# Mutating an antibody Fv against ribosomal protein uS8

The target is small ribosomal subunit protein uS8 from Mesangiospermae.

Target sequence: MVRISVLNDALKSMFNAEKRGKRQVMIRPSSKVIIKFLIVMQKHGYIGEFEYVDDHRSGKIVVELNGRLNKCGVISPRFDVGVKEIEGWTARLLPSRQFGYIVLTTSAGIMDHEEARRKNVGGKVLGFFY

Starting heavy (HC) and light (LC) chains, each numbered sequentially: VH: QVQLQESGPGLVKPSETLSLTCTVSGFSIDFHFWHWVRQAPGKGLEWLGVILDEENKWYNTPFTSRLTISVDTSKNQFSLKLSSVTAADTAVYYCARKGLFGLSHWGQGTLVTVSS VL: EIVLTQSPDFQSVTPKEKVTITCRASQSVDYYLHWYQQKPDQSPKLLIKHASTLLSGIPSRFSGSGSGTDFTLTINSLEAEDAATYYCQQSFGFRSTFGQGTKLEIK

All structures and binding effects here are computed, not measured.

## LC F94H

In CDR-L3, LC Phe94 rests against target Gln42 and Lys43. True or false: relative to the starting design, would F94H favor binding?

Prediction: False; it would strongly disfavor binding. The design cannot be placed reliably on the target, so its contacts are unknown. Smaller, more polar histidine may cover this helix poorly.

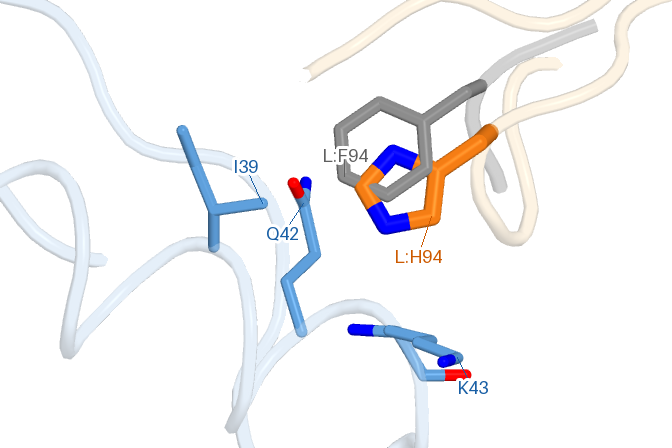
LC F94H with target Ile39, Gln42 and Lys43 (old side chain gray, new orange, target blue). Dashes in these pictures mark polar contacts in a single prediction; the text counts only contacts that most of the models share.

## HC H32Q

HC His32, in CDR-H1, lies against target Tyr52. In which direction does H32Q push binding?

Prediction: Nowhere much, so the starting design remains the current lead. Glutamine hydrogen-bonds to the backbone of target Tyr52, apparently an even trade for ring packing.

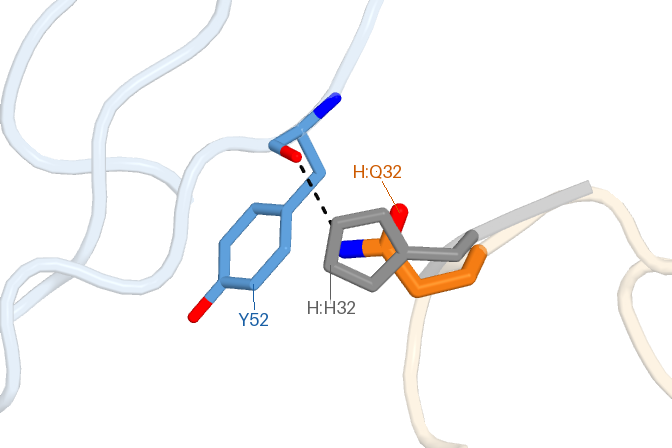
HC H32Q with target Tyr52.

## LC Y31R

LC Tyr31, in CDR-L1, only grazes target Arg23, Glu64 and Leu65. Is Y31R likely to gain or lose affinity?

Prediction: Likely to gain a great deal, and this design becomes the current lead. Arginine forms a salt bridge with target Glu64, which probably outweighs repulsion from nearby target Arg23. CDR-H3 contacts also shift: HC Phe101 gains target Phe50 and Glu51, while HC Arg97 loses its salt bridge and HC Leu100 its packing.

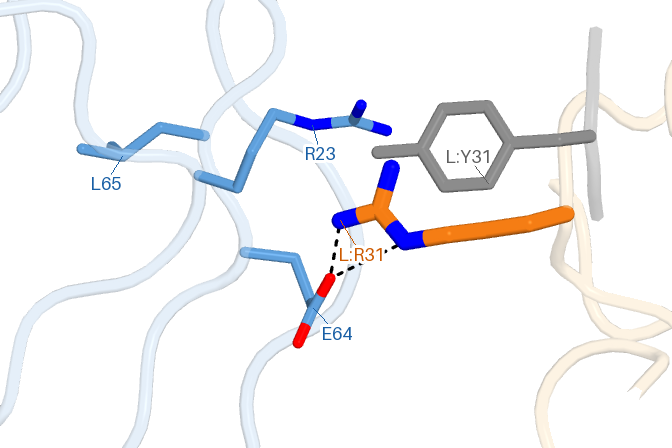
LC Y31R with target Arg23, Glu64 and Leu65.

## HC F101R

In CDR-H3, HC Phe101 spans target Glu49, Phe50, Glu51, Val62 and Glu64, and its backbone hydrogen-bonds to Glu51. How does F101R alter the interaction?

Prediction: The interaction is greatly diminished. Arginine finds no lasting contact, though HC Leu100 takes over some packing. Despite their acidity, these strands seem to prefer a flat ring here to a flexible cation.

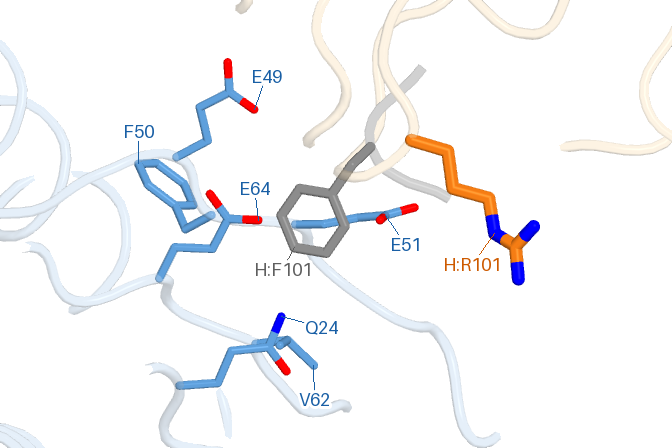
HC F101R with target Gln24, Glu49, Phe50, Glu51, Val62 and Glu64.

## LC S91R

LC Ser91, in CDR-L3, hydrogen-bonds to target Glu49. True or false: relative to the current lead, would S91R favor binding?

Prediction: False; binding would suffer badly. Arginine makes a salt bridge with target Glu49, but HC Phe101 loses its hold on target Phe50 and Glu51. The longer side chain may crowd CDR-H3.

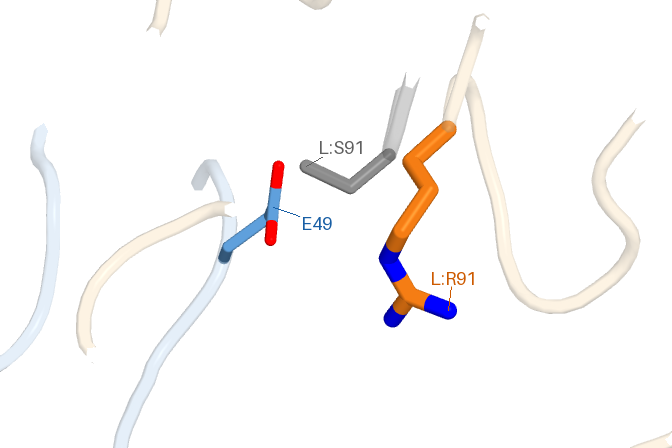
LC S91R with target Glu49.

## HC F31E

HC Phe31, in CDR-H1, nestles against target Lys32, Ile35 and Tyr52. Which way does F31E push binding?

Prediction: Sharply downward. Glutamate touches the same residues, and HC Asp30 gains a salt bridge with target Lys32, but CDR-H3 loses its backbone hydrogen bonds to target Glu51. Burying a carboxylate on this largely nonpolar patch is probably costly.

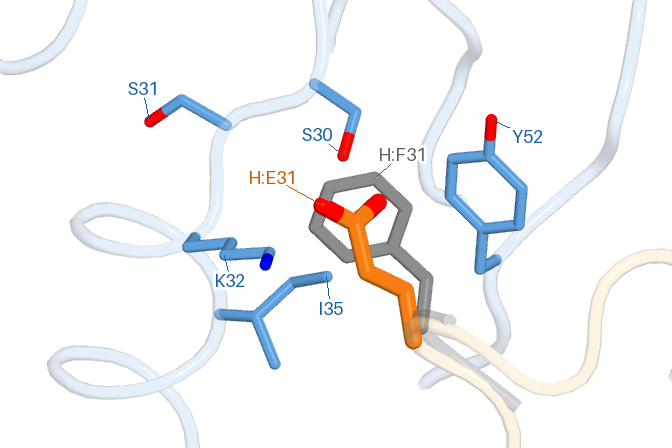
HC F31E with target Ser30, Ser31, Lys32, Ile35 and Tyr52.

## HC W58Y

In CDR-H2, HC Trp58 leans on target Ile39. Is W58Y likely to gain or lose affinity?

Prediction: Likely neither, and tryptophan stays. Tyrosine merely brushes target Lys43, while HC Leu100 replaces HC Phe101 against target Phe50 and Glu51, and LC Tyr32 hydrogen-bonds to target Glu64. These exchanges may roughly cancel.

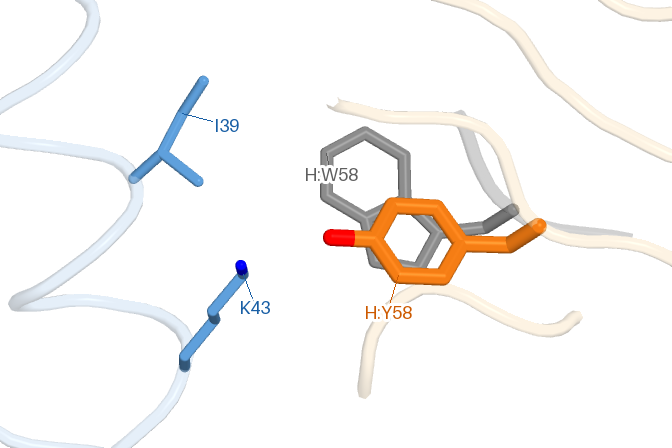
HC W58Y with target Ile39 and Lys43.

## HC F33Q

HC Phe33, in CDR-H1, meets target Phe50. What does F33Q do to the interaction?

Prediction: It leaves the interaction essentially unaltered, and the mutation is not kept. Glutamine hardly reaches target Phe50 and HC Phe101 loses it, but HC Leu100 now packs there, perhaps compensating.

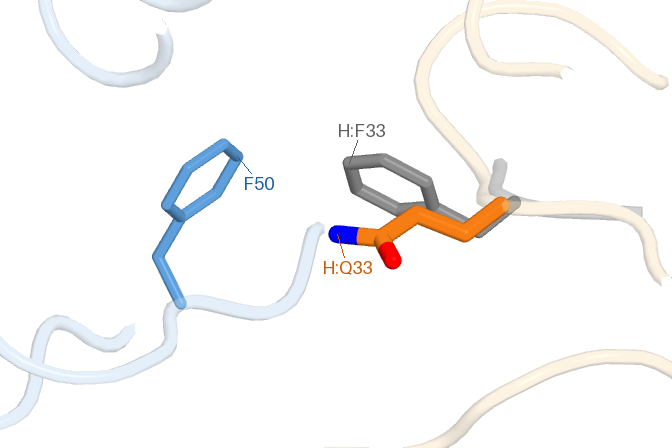
HC F33Q with target Phe50.

## LC G93N

LC Gly93, in CDR-L3, skims target Gln42. True or false: would G93N favor binding over the current lead?

Prediction: True, and the mutation is carried forward. Asparagine has no consistent target partner, so its own contacts do not explain the gain. HC Phe33 newly reaches target Ile39 and HC Trp58 reaches target Lys43, suggesting an indirect effect on how the loops sit.

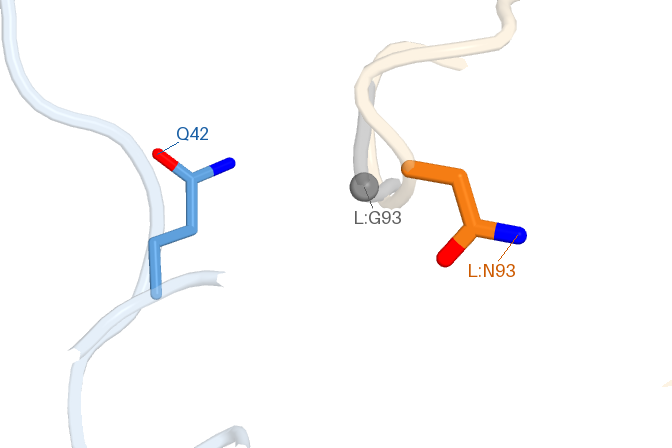
LC G93N with target Gln42.

## HC K98F

In CDR-H3, HC Lys98 forms a salt bridge with target Glu49 and hydrogen-bonds to the backbone of target Phe50. In which direction does K98F move binding?

Prediction: Steeply downward. Phenylalanine makes no stable contact, and a regained salt bridge between HC Arg97 and target Glu51 does not rescue the design. The likely cause is that the ring can replace neither of lysine's polar interactions.

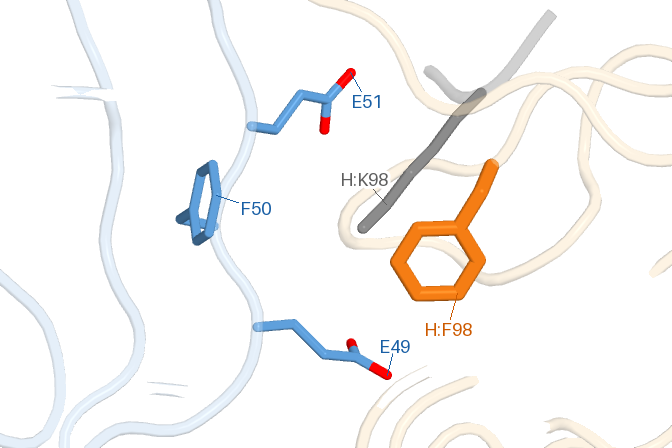
HC K98F with target Glu49, Phe50 and Glu51.

## HC L52F

HC Leu52, in CDR-H2, lightly touches target Ile35 and Ile39. Should L52F gain or lose affinity?

Prediction: It should gain, and this design becomes the current lead. Phenylalanine settles against target Ile35, Lys36 and Ile39. With contacts elsewhere unchanged, the larger ring probably fills space along the helix that leucine leaves open.

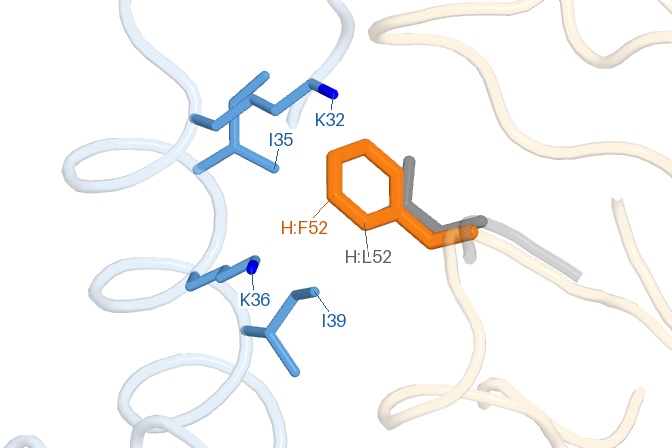
HC L52F with target Lys32, Ile35, Lys36 and Ile39.

## LC R31K

LC Arg31 forms a salt bridge with target Glu64 while sitting near the like-charged target Arg23. How does R31K change the interaction?

Prediction: Hardly at all, so arginine stays. Lysine keeps the bridge without the close approach to Arg23, suggesting that either cation serves. HC Lys98 loses its salt bridge to target Glu49, which may offset that relief or may matter little by itself.

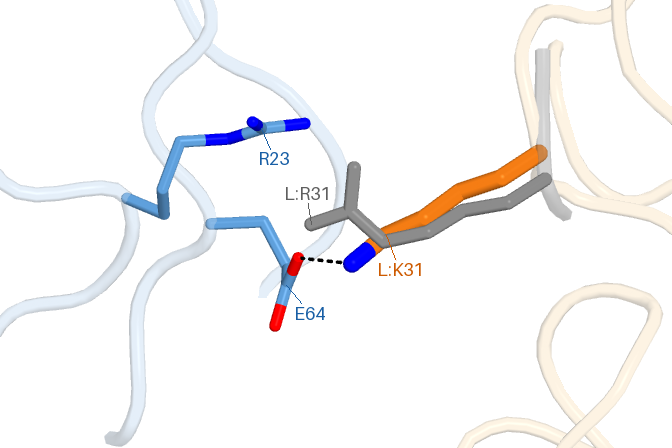
LC R31K with target Arg23 and Glu64.

## HC E55N

In CDR-H2, HC Glu55 has only marginal contact with target Lys36, Ala108 and Gly109. True or false: would E55N favor binding?

Prediction: False; binding would be about the same, and the current lead stands. Asparagine lies against target Gly109, a loop contact that seems to add little.

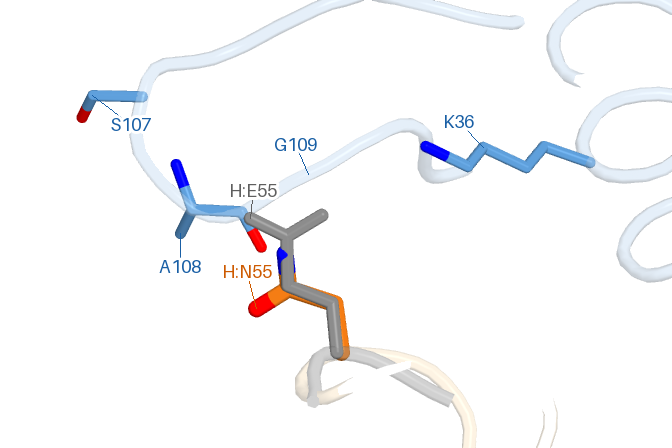
HC E55N with target Lys36, Ser107, Ala108 and Gly109.

## HC L100G

HC Leu100, in CDR-H3, hydrogen-bonds through its backbone to target Glu51. Where does L100G push binding?

Prediction: It stays roughly put, and leucine is retained. Glycine preserves the backbone bond, which probably explains why the side chain is dispensable.

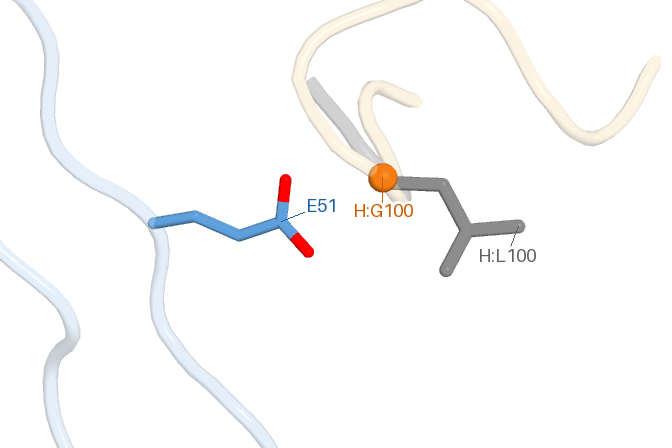
HC L100G with target Glu51.

## LC Y31R + LC G93N + HC L52F

The best design carries these three mutations and is predicted to bind far better than the starting Fv.

Final sequences: VH: QVQLQESGPGLVKPSETLSLTCTVSGFSIDFHFWHWVRQAPGKGLEWLGVIFDEENKWYNTPFTSRLTISVDTSKNQFSLKLSSVTAADTAVYYCARKGLFGLSHWGQGTLVTVSS VL: EIVLTQSPDFQSVTPKEKVTITCRASQSVDRYLHWYQQKPDQSPKLLIKHASTLLSGIPSRFSGSGSGTDFTLTINSLEAEDAATYYCQQSFNFRSTFGQGTKLEIK

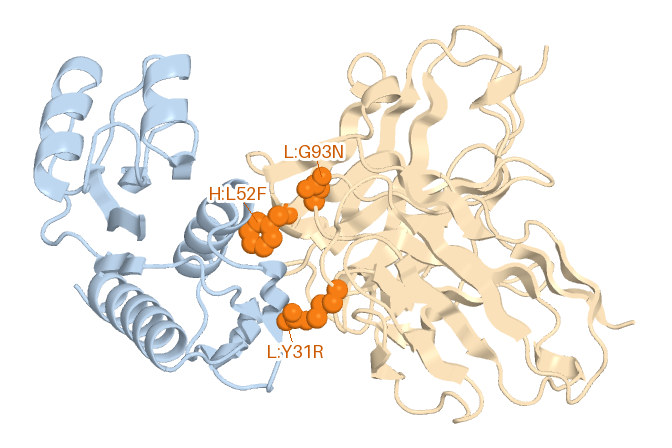
The final complex, with the target pale blue, the binder pale orange and the mutated side chains as orange spheres.

## What uS8 wants from a binder

The predictions favor aromatic rings along the target helix from Lys32 to Lys43, with phenylalanine at HC 31, HC 52 and LC 94. On the acidic strands, they favor HC Phe101 for packing, HC Lys98 and the small LC Ser91 for polar bonds around target Glu49, and arginine or lysine at LC 31 facing target Glu64. Asparagine is preferred to glycine at LC 93, perhaps indirectly. HC 32, 33, 55, 58 and 100 each tolerate the one replacement tried.

The predictions argue against histidine at LC 94, glutamate at HC 31 and phenylalanine at HC 98. They also caution against adding positive charge merely because the surface is acidic: arginine is favored where it replaces a glancing contact, but not where it removes the well-packed ring at HC 101 or adds bulk at LC 91.